The target is the antitoxin Xre/MbcA/ParS-like toxin-binding domain-containing protein.

Target sequence: MSKKYLYTEENLSFVKEAPTQYYSGVNTQVPIHSLTSTQKMDIIENRISKSYLVLFKKMANLDYDALALALSVTRSTLINKKGSEKFNDTISEKILALADLYSFGYSVFDENTKFNEWMFSPNQALGGKVPFDFTTNQYGREEIHNLIGRIAYGVYS

Starting binder, a 72-residue minibinder: SPPTEEEVARDIFQFSGLATGANGGKPVSTRETIRRIIALAESALKDPDSKLDDEDQKYFEDLVAQLKALLQ

Structure prediction before any mutation:
Amino acid sequence: MSKKYLYTEENLSFVKEAPTQYYSGVNTQVPIHSLTSTQKMDIIENRISKSYLVLFKKMANLDYDALALALSVTRSTLINKKGSEKFNDTISEKILALADLYSFGYSVFDENTKFNEWMFSPNQALGGKVPFDFTTNQYGREEIHNLIGRIAYGVYS
Amino acid sequence: SPPTEEEVARDIFQFSGLATGANGGKPVSTRETIRRIIALAESALKDPDSKLDDEDQKYFEDLVAQLKALLQ
């Protein structure tokens, strides 16, 4: 019997020992973009799994070519990571930064699919460039974050 | 070797951050978060582009089964 896969609603609050170091919620879950800097640092220190990347890839409707570009690594680096293995600190930070940006975008757009499409649509505020192409470094991600924020306040569409 | 209870709990916390969607930025209930994690994992299992090895596939299959049991 594998008790490590047994969760009840009470056992999800079992994450309490982790929340003093990693989580802010009690009986609710909060999106990545609402985590504190300390909580994000703790995630990076524990490193990001391939399982996380795979779920993020599915949610964001990304292929491995797009991820490799955004993370500045090869497809093979991402695909050949074995299930329980973790990405190093540098790659983990980039994965979390990208997931953080998507989490913010999802909070602004009515539907995840609309945000996913927006990230690949030429954008006049970017001189006709595609928002996803900006995600390769921290300054590009910051520019897209600011653009998303302007949409939230009704400045752009 | 199978992940520890703490490792699974950390995985669920990280996955829950992904699973919160365009709900106006509001927190999502634990039960709805679990449903979304199940849906993502099932989608990844069905998609050959996920490029899952046998260990990844077993991890997600076990995760889905346990989370579904939790919702019963």
């Amino acid at each position: 019997m594998s008790k490590k896969y047994l969760y009840t609603e009470e056992n999800l609050s079992f994450v309490k020992e982790a929340p003093t170091q990693y989580y802010s919620g009690v009986n609710t879950q909060v999106p990545i973009h609402s985590l504190t800097s300390t909580q994000k640092m703790d995630i990076i220190e524990n490193r990001i799994s391939k399982s996380y990347l795979v779920l993020f890839k599915k949610m964001a409707n990304l292929d491995y070519d797009a991820l490799a570009l955004a993370l500045s690594v090869t497809r093979s680096t991402l695909i050949n990571k074995k299930g329980s293995e973790k990405f190093n600190d540098t790659i983990s930070e980039k994965i979390l930064a990208l997931a953080d940006l998507y989490s913010f975008g999802y909070s602004v757009f009515d539907e995840n699919t609309k945000f996913n499409e927006w990230m690949f649509s030429p954008n006049q505020a970017l001189g006709g460039k595609v928002p996803f192409d900006f995600t390769t470094n921290q300054y590009g991600r910051e520019e897209i974050h600011n653009l998303i924020g302007r949409i939230a306040y009704g400045v752009y569409s | 070797s199978p992940p520890t209870e703490e490792e699974v709990a950390r995985d669920i916390f990280q996955f829950s951050g992904l699973a919160t969607g365009a709900n106006g930025g509001k927190p999502v209930s634990t039960r709805e978060t679990i449903r979304r994690i199940i849906a993502l994992a099932e989608s990844a299992l069905k998609d050959p582009d996920s490029k899952l090895d046998d260990e990844d596939q077993k991890y997600f299959e076990d995760l889905v089964a346990q989370l579904k049991a939790l919702l019963q």

All structures and outcomes here are computed rather than measured, so real binding may differ.

## Design 1: E6A+D47R

E6A+D47R is predicted to strongly destabilize the complex. Binder position 6, in helix 1, has no lasting target contact with either side chain. In a binder loop, Asp47 forms a salt bridge with target Lys58, whereas Arg47 puts a positive charge beside that lysine. Repulsion is the likely problem: the binder shifts, and its residues 49 to 51 lose contacts with target Lys57 and Tyr64. New hydrogen bonds to target Ser51 and Ser84 do not appear to compensate. The starting binder remains the running best.

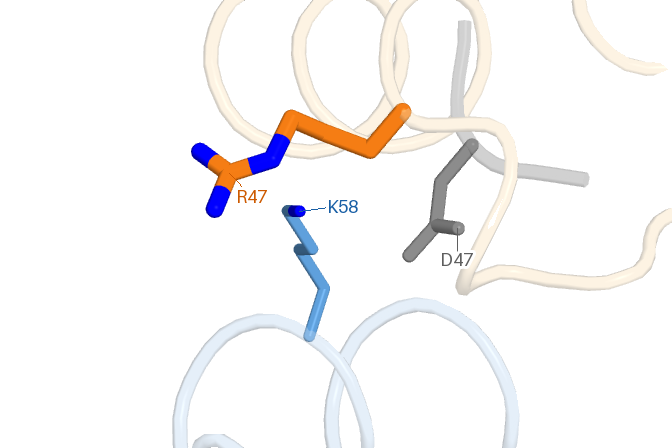
D47R beside target Lys58, with the old side chain in gray, the new one in orange and target residues in blue. These views use one predicted model apiece and draw its polar contacts as dashes; some don't hold up in repeat predictions, and the text doesn't count them.

## Design 2: E5H+L67A

The prediction for E5H+L67A is neutral. Neither Glu5 nor His5 in binder helix 1 engages the target steadily, and shortening Leu67 in helix 3 removes only a glancing contact with target Tyr7. Both positions seem peripheral, and neither mutation is kept.

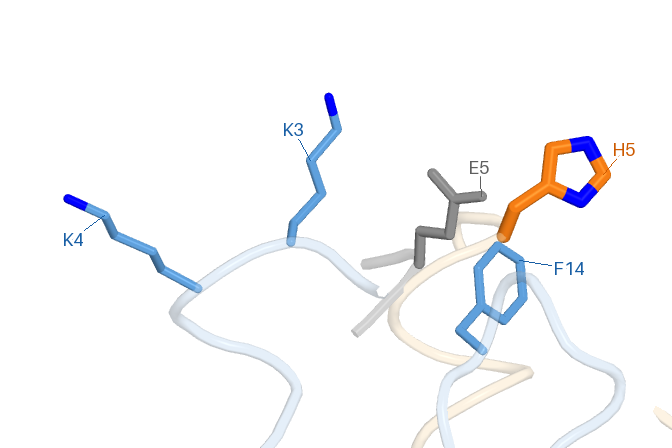
E5H with target Lys3, Lys4 and Phe14.

## Design 3: D47A+D49N

D47A+D49N is predicted to be deleterious and is discarded. Both mutations remove a negative charge from the binder loop. Ala47 cannot form the salt bridge to target Lys58, and Asn49 loses the salt bridge and backbone hydrogen bond that Asp49 makes with target Lys57. In the shifted pose, binder Ser50 bonds to Lys57, but the loop lets go of target Tyr64 and Ile79. The loop's attachment probably matters, though the two mutations cannot be judged separately.

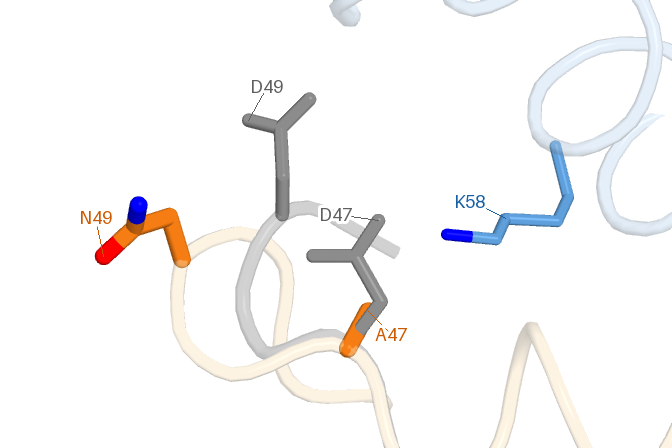
D49N and D47A with target Lys58, the old binder laid onto the new pose.

## Design 4: D53E+E55Q

No appreciable change is predicted for D53E+E55Q. Binder loop position 53 only brushes target Lys82 with either acid, while Gln55 in helix 3 gives up a faint contact with target Ser84. Binder Ala9 gains a contact with target Tyr7, to no evident benefit, and the running best stands.

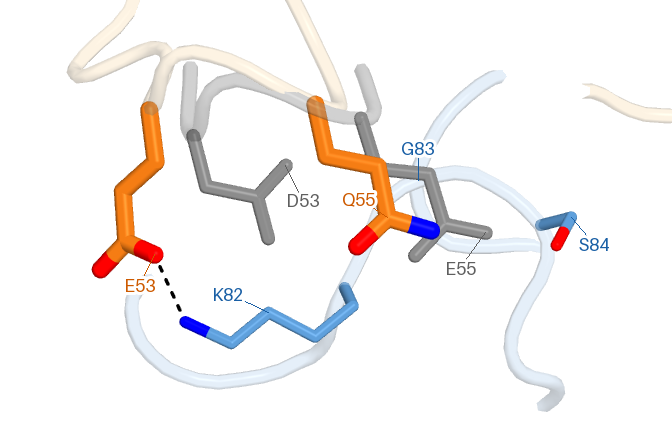
D53E and E55Q with target Lys82, Gly83 and Ser84.

## Design 5: D47Q+Q66I

D47Q+Q66I is predicted to destabilize the complex. Binder Gln47 still reaches target Lys58, but a hydrogen bond from an uncharged side chain replaces the salt bridge. In helix 3, Ile66 rests against target Tyr5, where Gln66 only grazes target Leu6. Losing aspartate's pairing with the lysine plausibly costs more than this new contact offers. The pair is dropped.

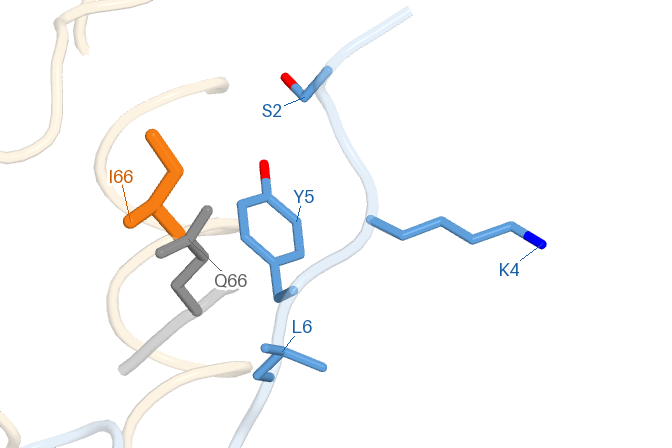
Q66I with target Ser2, Lys4, Tyr5 and Leu6.

## Design 6: F13L+L18M

F13L+L18M, both in binder helix 1, is predicted to be neutral. Phe13 lies against target Tyr22 and Ile43, while Leu13 meets target Phe14 and Thr28 in a shifted pose. Met18 keeps leucine's contacts with target Tyr52, Leu55, Phe56 and Met59, but loses Ile32. This hydrophobic patch seems to accept either nonpolar side chain. Neither mutation is carried forward.

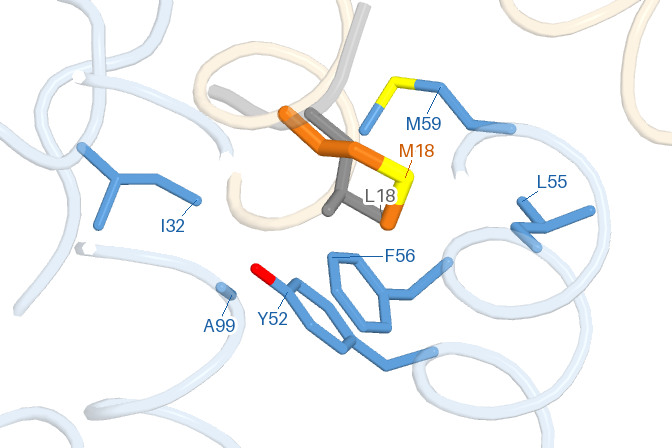
L18M among target Ile32, Tyr52, Leu55, Phe56, Met59 and Ala99.

## Design 7: F13Q+G21A

F13Q+G21A is predicted to be beneficial and becomes the running best. In binder helix 1, Gln13 gives up phenylalanine's contacts with target Tyr22 and Ile43 and finds no steady partner. Gly21 only skims target Tyr106 and Asn112, whereas Ala21 sits against target Ser103. The pose changes, bringing binder Ala22 onto target Met59 and loosening contacts with target Gln29.

Alanine adds a methyl group and generally favors a helix more than glycine does, which may help here. Removing the phenylalanine could also let the helix settle differently, so neither mutation can take the credit alone.

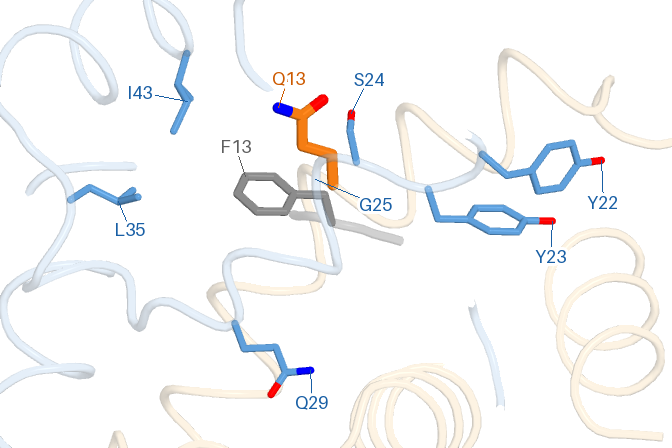
F13Q with nearby target residues, including Tyr22, Tyr23, Gln29 and Ile43.

## Design 8: G17L+A69Q

Against the new running best, G17L+A69Q has a neutral predicted effect. In binder helix 1, Leu17 contacts target Val26, Thr28 and Ile32, where glycine makes only light contact with the target. Position 69 in helix 3 stays unengaged. The accompanying shift gives binder Arg10 a hydrogen bond to target Asn46 but puts binder Glu5 near target Glu10, so gains and costs may cancel. The mutations are set aside.

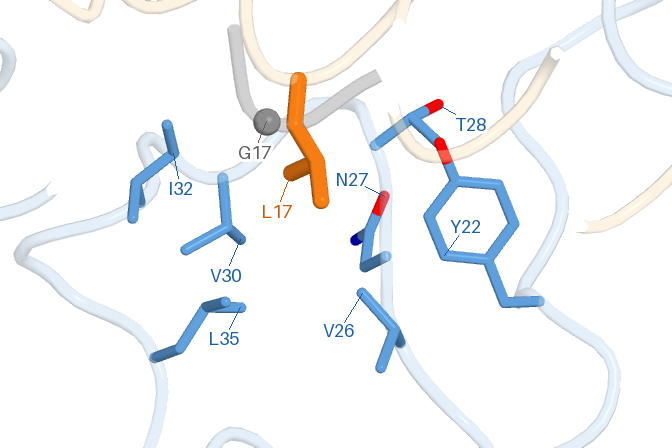
G17L with nearby target residues, including Val26, Thr28, Val30 and Ile32.

## Design 9: E5R+I12F

E5R+I12F is predicted neither to stabilize nor to destabilize the complex. In binder helix 1, Arg5 loses a marginal contact with target Tyr22, and Phe12 fails to keep isoleucine's contact with target Tyr23. These contacts appear dispensable, and the running best is unchanged.

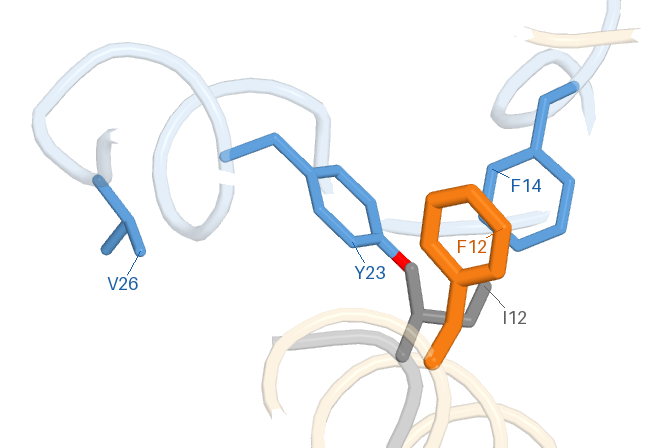
I12F with target Phe14, Tyr23 and Val26.

## Design 10: L52A+Y59L

A strongly deleterious effect is predicted for L52A+Y59L, which is rejected. Leu52 in the binder loop rests on target Val54, and the shorter alanine loses that contact. In helix 3, Tyr59 lies against target Ser51, while Leu59 meets target Lys50 and Gly83 instead. The binder moves, and its residues 49 to 51 lose contacts with target Lys57 and Tyr64, although binder Asp11 gains a salt bridge to target Lys86. One or both of the original bulky side chains probably help hold the loop in place.

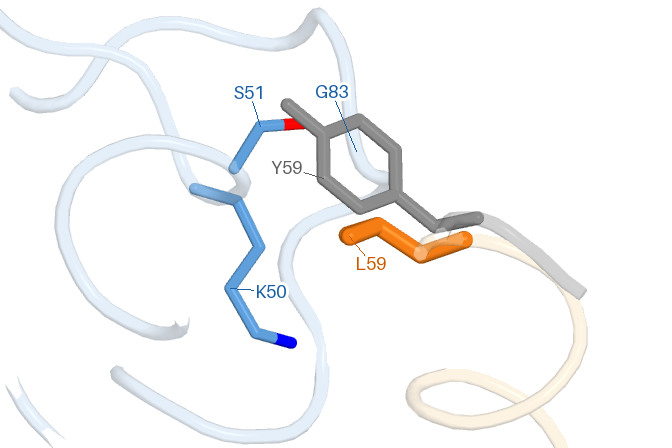
Y59L with target Lys50, Ser51 and Gly83, the old binder laid onto the new pose.

## Design 11: S50D+L70M

S50D+L70M is predicted to be deleterious. In the binder loop, Asp50 keeps serine's backbone hydrogen bond to target Tyr64 and adds salt bridges to target Lys57 and Lys58. However, the pose shifts and binder Asp49 loses its backbone hydrogen bond to Lys57. In helix 3, position 70 trades target Tyr7 for Leu12. Another acid near Asp47 and Asp49 may compete for the same lysines, but the contacts do not settle the cause. Neither mutation is retained.

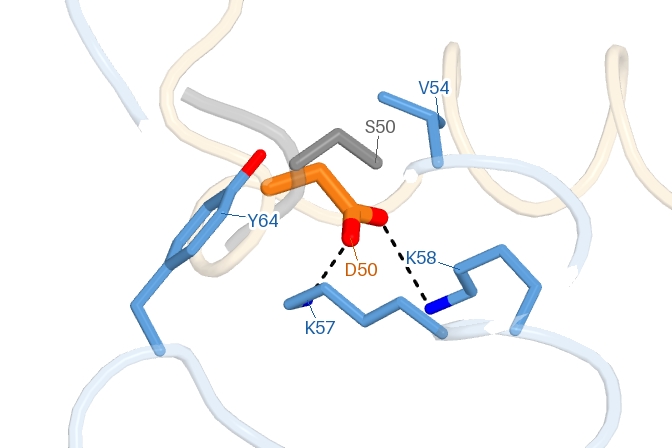
S50D with target Val54, Lys57, Lys58 and Tyr64.

## Design 12: R31W+D47E

The model predicts that R31W+D47E destabilizes the complex, so the running best stays. Position 31 in binder helix 2 has no steady target partner before or after. Glu47 preserves the salt bridge to target Lys58 but loses the snug fit that Asp47 has against it. Together with the arginine, alanine and glutamine designs, this suggests that both charge and length matter at position 47, although an indirect cost from Trp31 is possible.

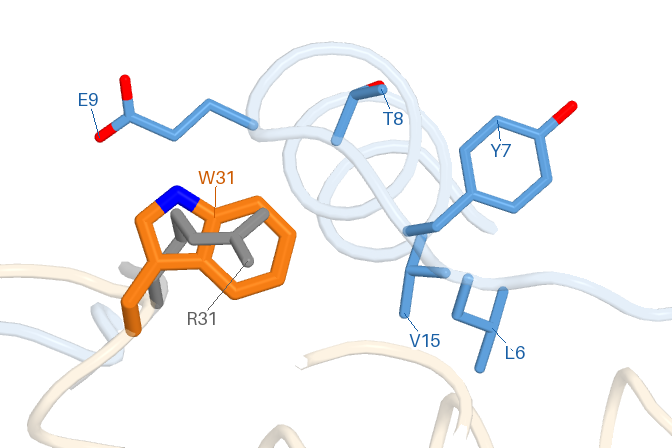
R31W with target Leu6, Tyr7, Thr8, Glu9 and Val15.

## Design 13: I12V+A69I

I12V+A69I is predicted to be neutral and is not adopted. In binder helix 1, Val12 touches target Leu12 and Val15 instead of Tyr23, apparently an even exchange of nonpolar contacts. Ile69 in helix 3, like alanine and glutamine there, has no regular contact with the target.

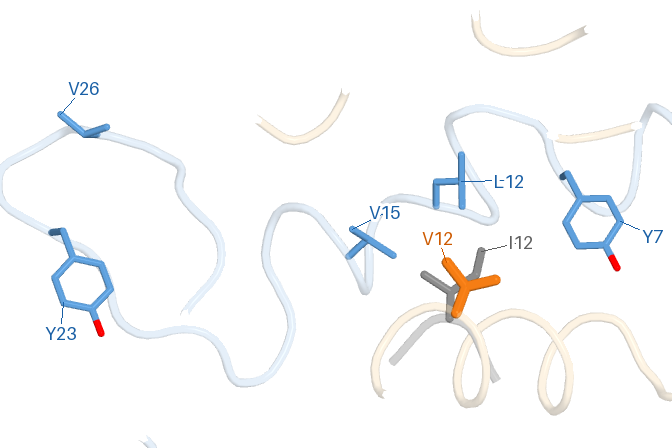
I12V with target Tyr7, Leu12, Val15, Tyr23 and Val26.

## Design 14: A9E+A22L

With A9E+A22L, predicted stability stays about the same. In binder helix 1, Glu9 leans on target Tyr22, which alanine only grazes. Leu22 repeats what Ala22 does, touching target Met59 and making a backbone hydrogen bond to target Asn112, so its extra bulk finds no new partner. The pose shifts and binder Gln14 bonds to target Ser49, without a net gain. Both alanines stay.

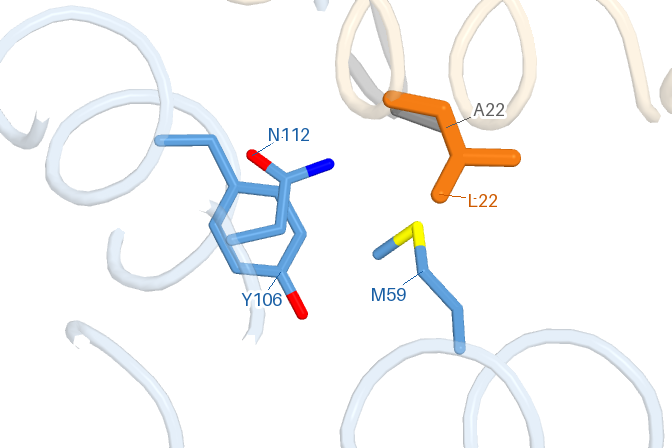
A22L with target Met59, Tyr106 and Asn112.

## Design 15: E7D+A19F

E7D+A19F is predicted to stabilize the complex and becomes the running best. Neither original residue, both in binder helix 1, contacts the target steadily. Asp7 now just brushes target Ser84, while Phe19 lies against target Met59, whose flexible, sulfur-containing side chain suits an aromatic ring.

The neighbors adjust as the pose shifts. Binder Phe15 leaves target Ser51 and gains Phe56 and Met59, while binder Leu18 trades target Tyr52 and Leu55 for Ser103. Better hydrophobic packing around Met59 is a plausible explanation, though A19F is not tested alone.

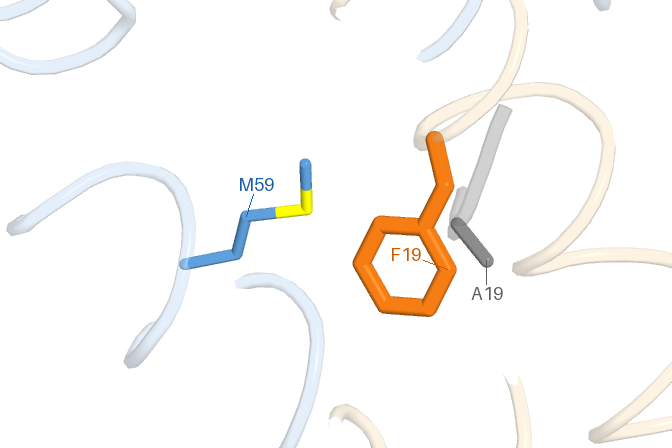
A19F beside target Met59.

## Design 16: A9L+L71E

Relative to this running best, A9L+L71E is predicted to be neutral. Leu9 in binder helix 1 reaches target Tyr7, Val15 and Tyr22, where alanine only skims Tyr23. Glu71 in helix 3 drops a faint contact with target Tyr7. Meanwhile, binder Leu18 loses target Tyr106, and binder Ala21 loses its backbone hydrogen bond to target Ser107. Gains at one end of helix 1 may be offset at the other, and the pair is not kept.

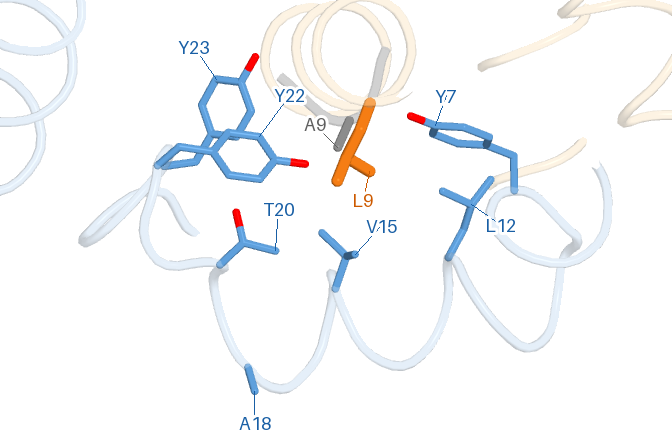
A9L with nearby target residues, including Tyr7, Val15, Tyr22 and Tyr23.

## Design 17: A9S+K51T

A neutral outcome is predicted for A9S+K51T, leaving the running best in place. Ser9 in binder helix 1 touches target Tyr7 and Tyr23. In the loop, Thr51 keeps lysine's contact with target Ile79 but loses Tyr64, and binder Ser50 loses its backbone hydrogen bond to that tyrosine. Losing the Tyr64 contacts thus seems tolerable when the rest of the loop stays attached.

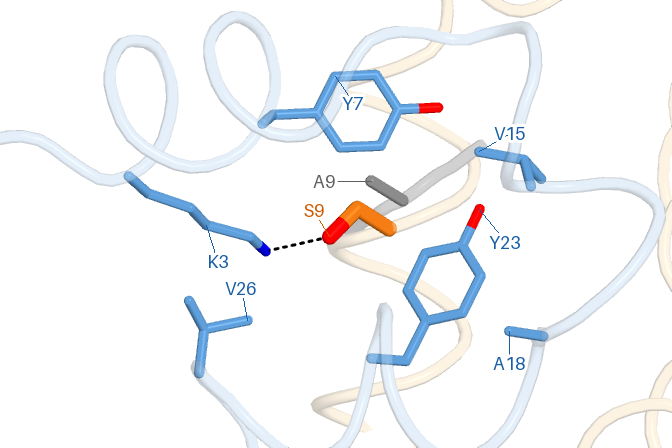
A9S with nearby target residues, including Tyr7, Val15 and Tyr23.

## What the predictions favor

The best design overall is design 15, which carries E7D+F13Q+G21A+A19F relative to the start and has a confidently predicted interface.

Final sequence: SPPTEEDVARDIQQFSGLFTAANGGKPVSTRETIRRIIALAESALKDPDSKLDDEDQKYFEDLVAQLKALLQ

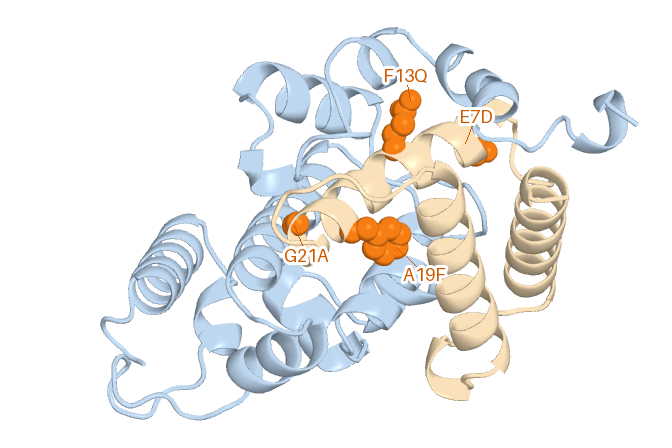
The whole final complex, with the target in pale blue, the binder in pale orange and the side chains that differ from the start as orange spheres.

The predictions favor large nonpolar side chains on the target's hydrophobic patch around Tyr52, Leu55, Phe56 and Met59. Binder Phe15, Leu18 and Phe19 cover it from helix 1, supported by Leu40 and Phe60 from the other helices. Nearby, the small Ala21 fits against target Ser103 and makes a backbone hydrogen bond to Ser107, while position 13 does not need an aromatic ring.

The target's lysines call for precisely placed acids. Binder Asp47 pairs with Lys58, Asp53 with Lys82 and Asp56 with Lys50, while Asp49 holds Lys57 through a backbone hydrogen bond. Every design that replaces Asp47 is predicted to be worse, even with glutamate, though each also carries another mutation.

The predictions argue against a positive charge facing target Lys58, against shrinking binder Leu52 and Tyr59 together and, less certainly, against an extra acid at position 50. Changes at binder positions 5, 9, 12 and 69 make little predicted difference, even when they add contacts.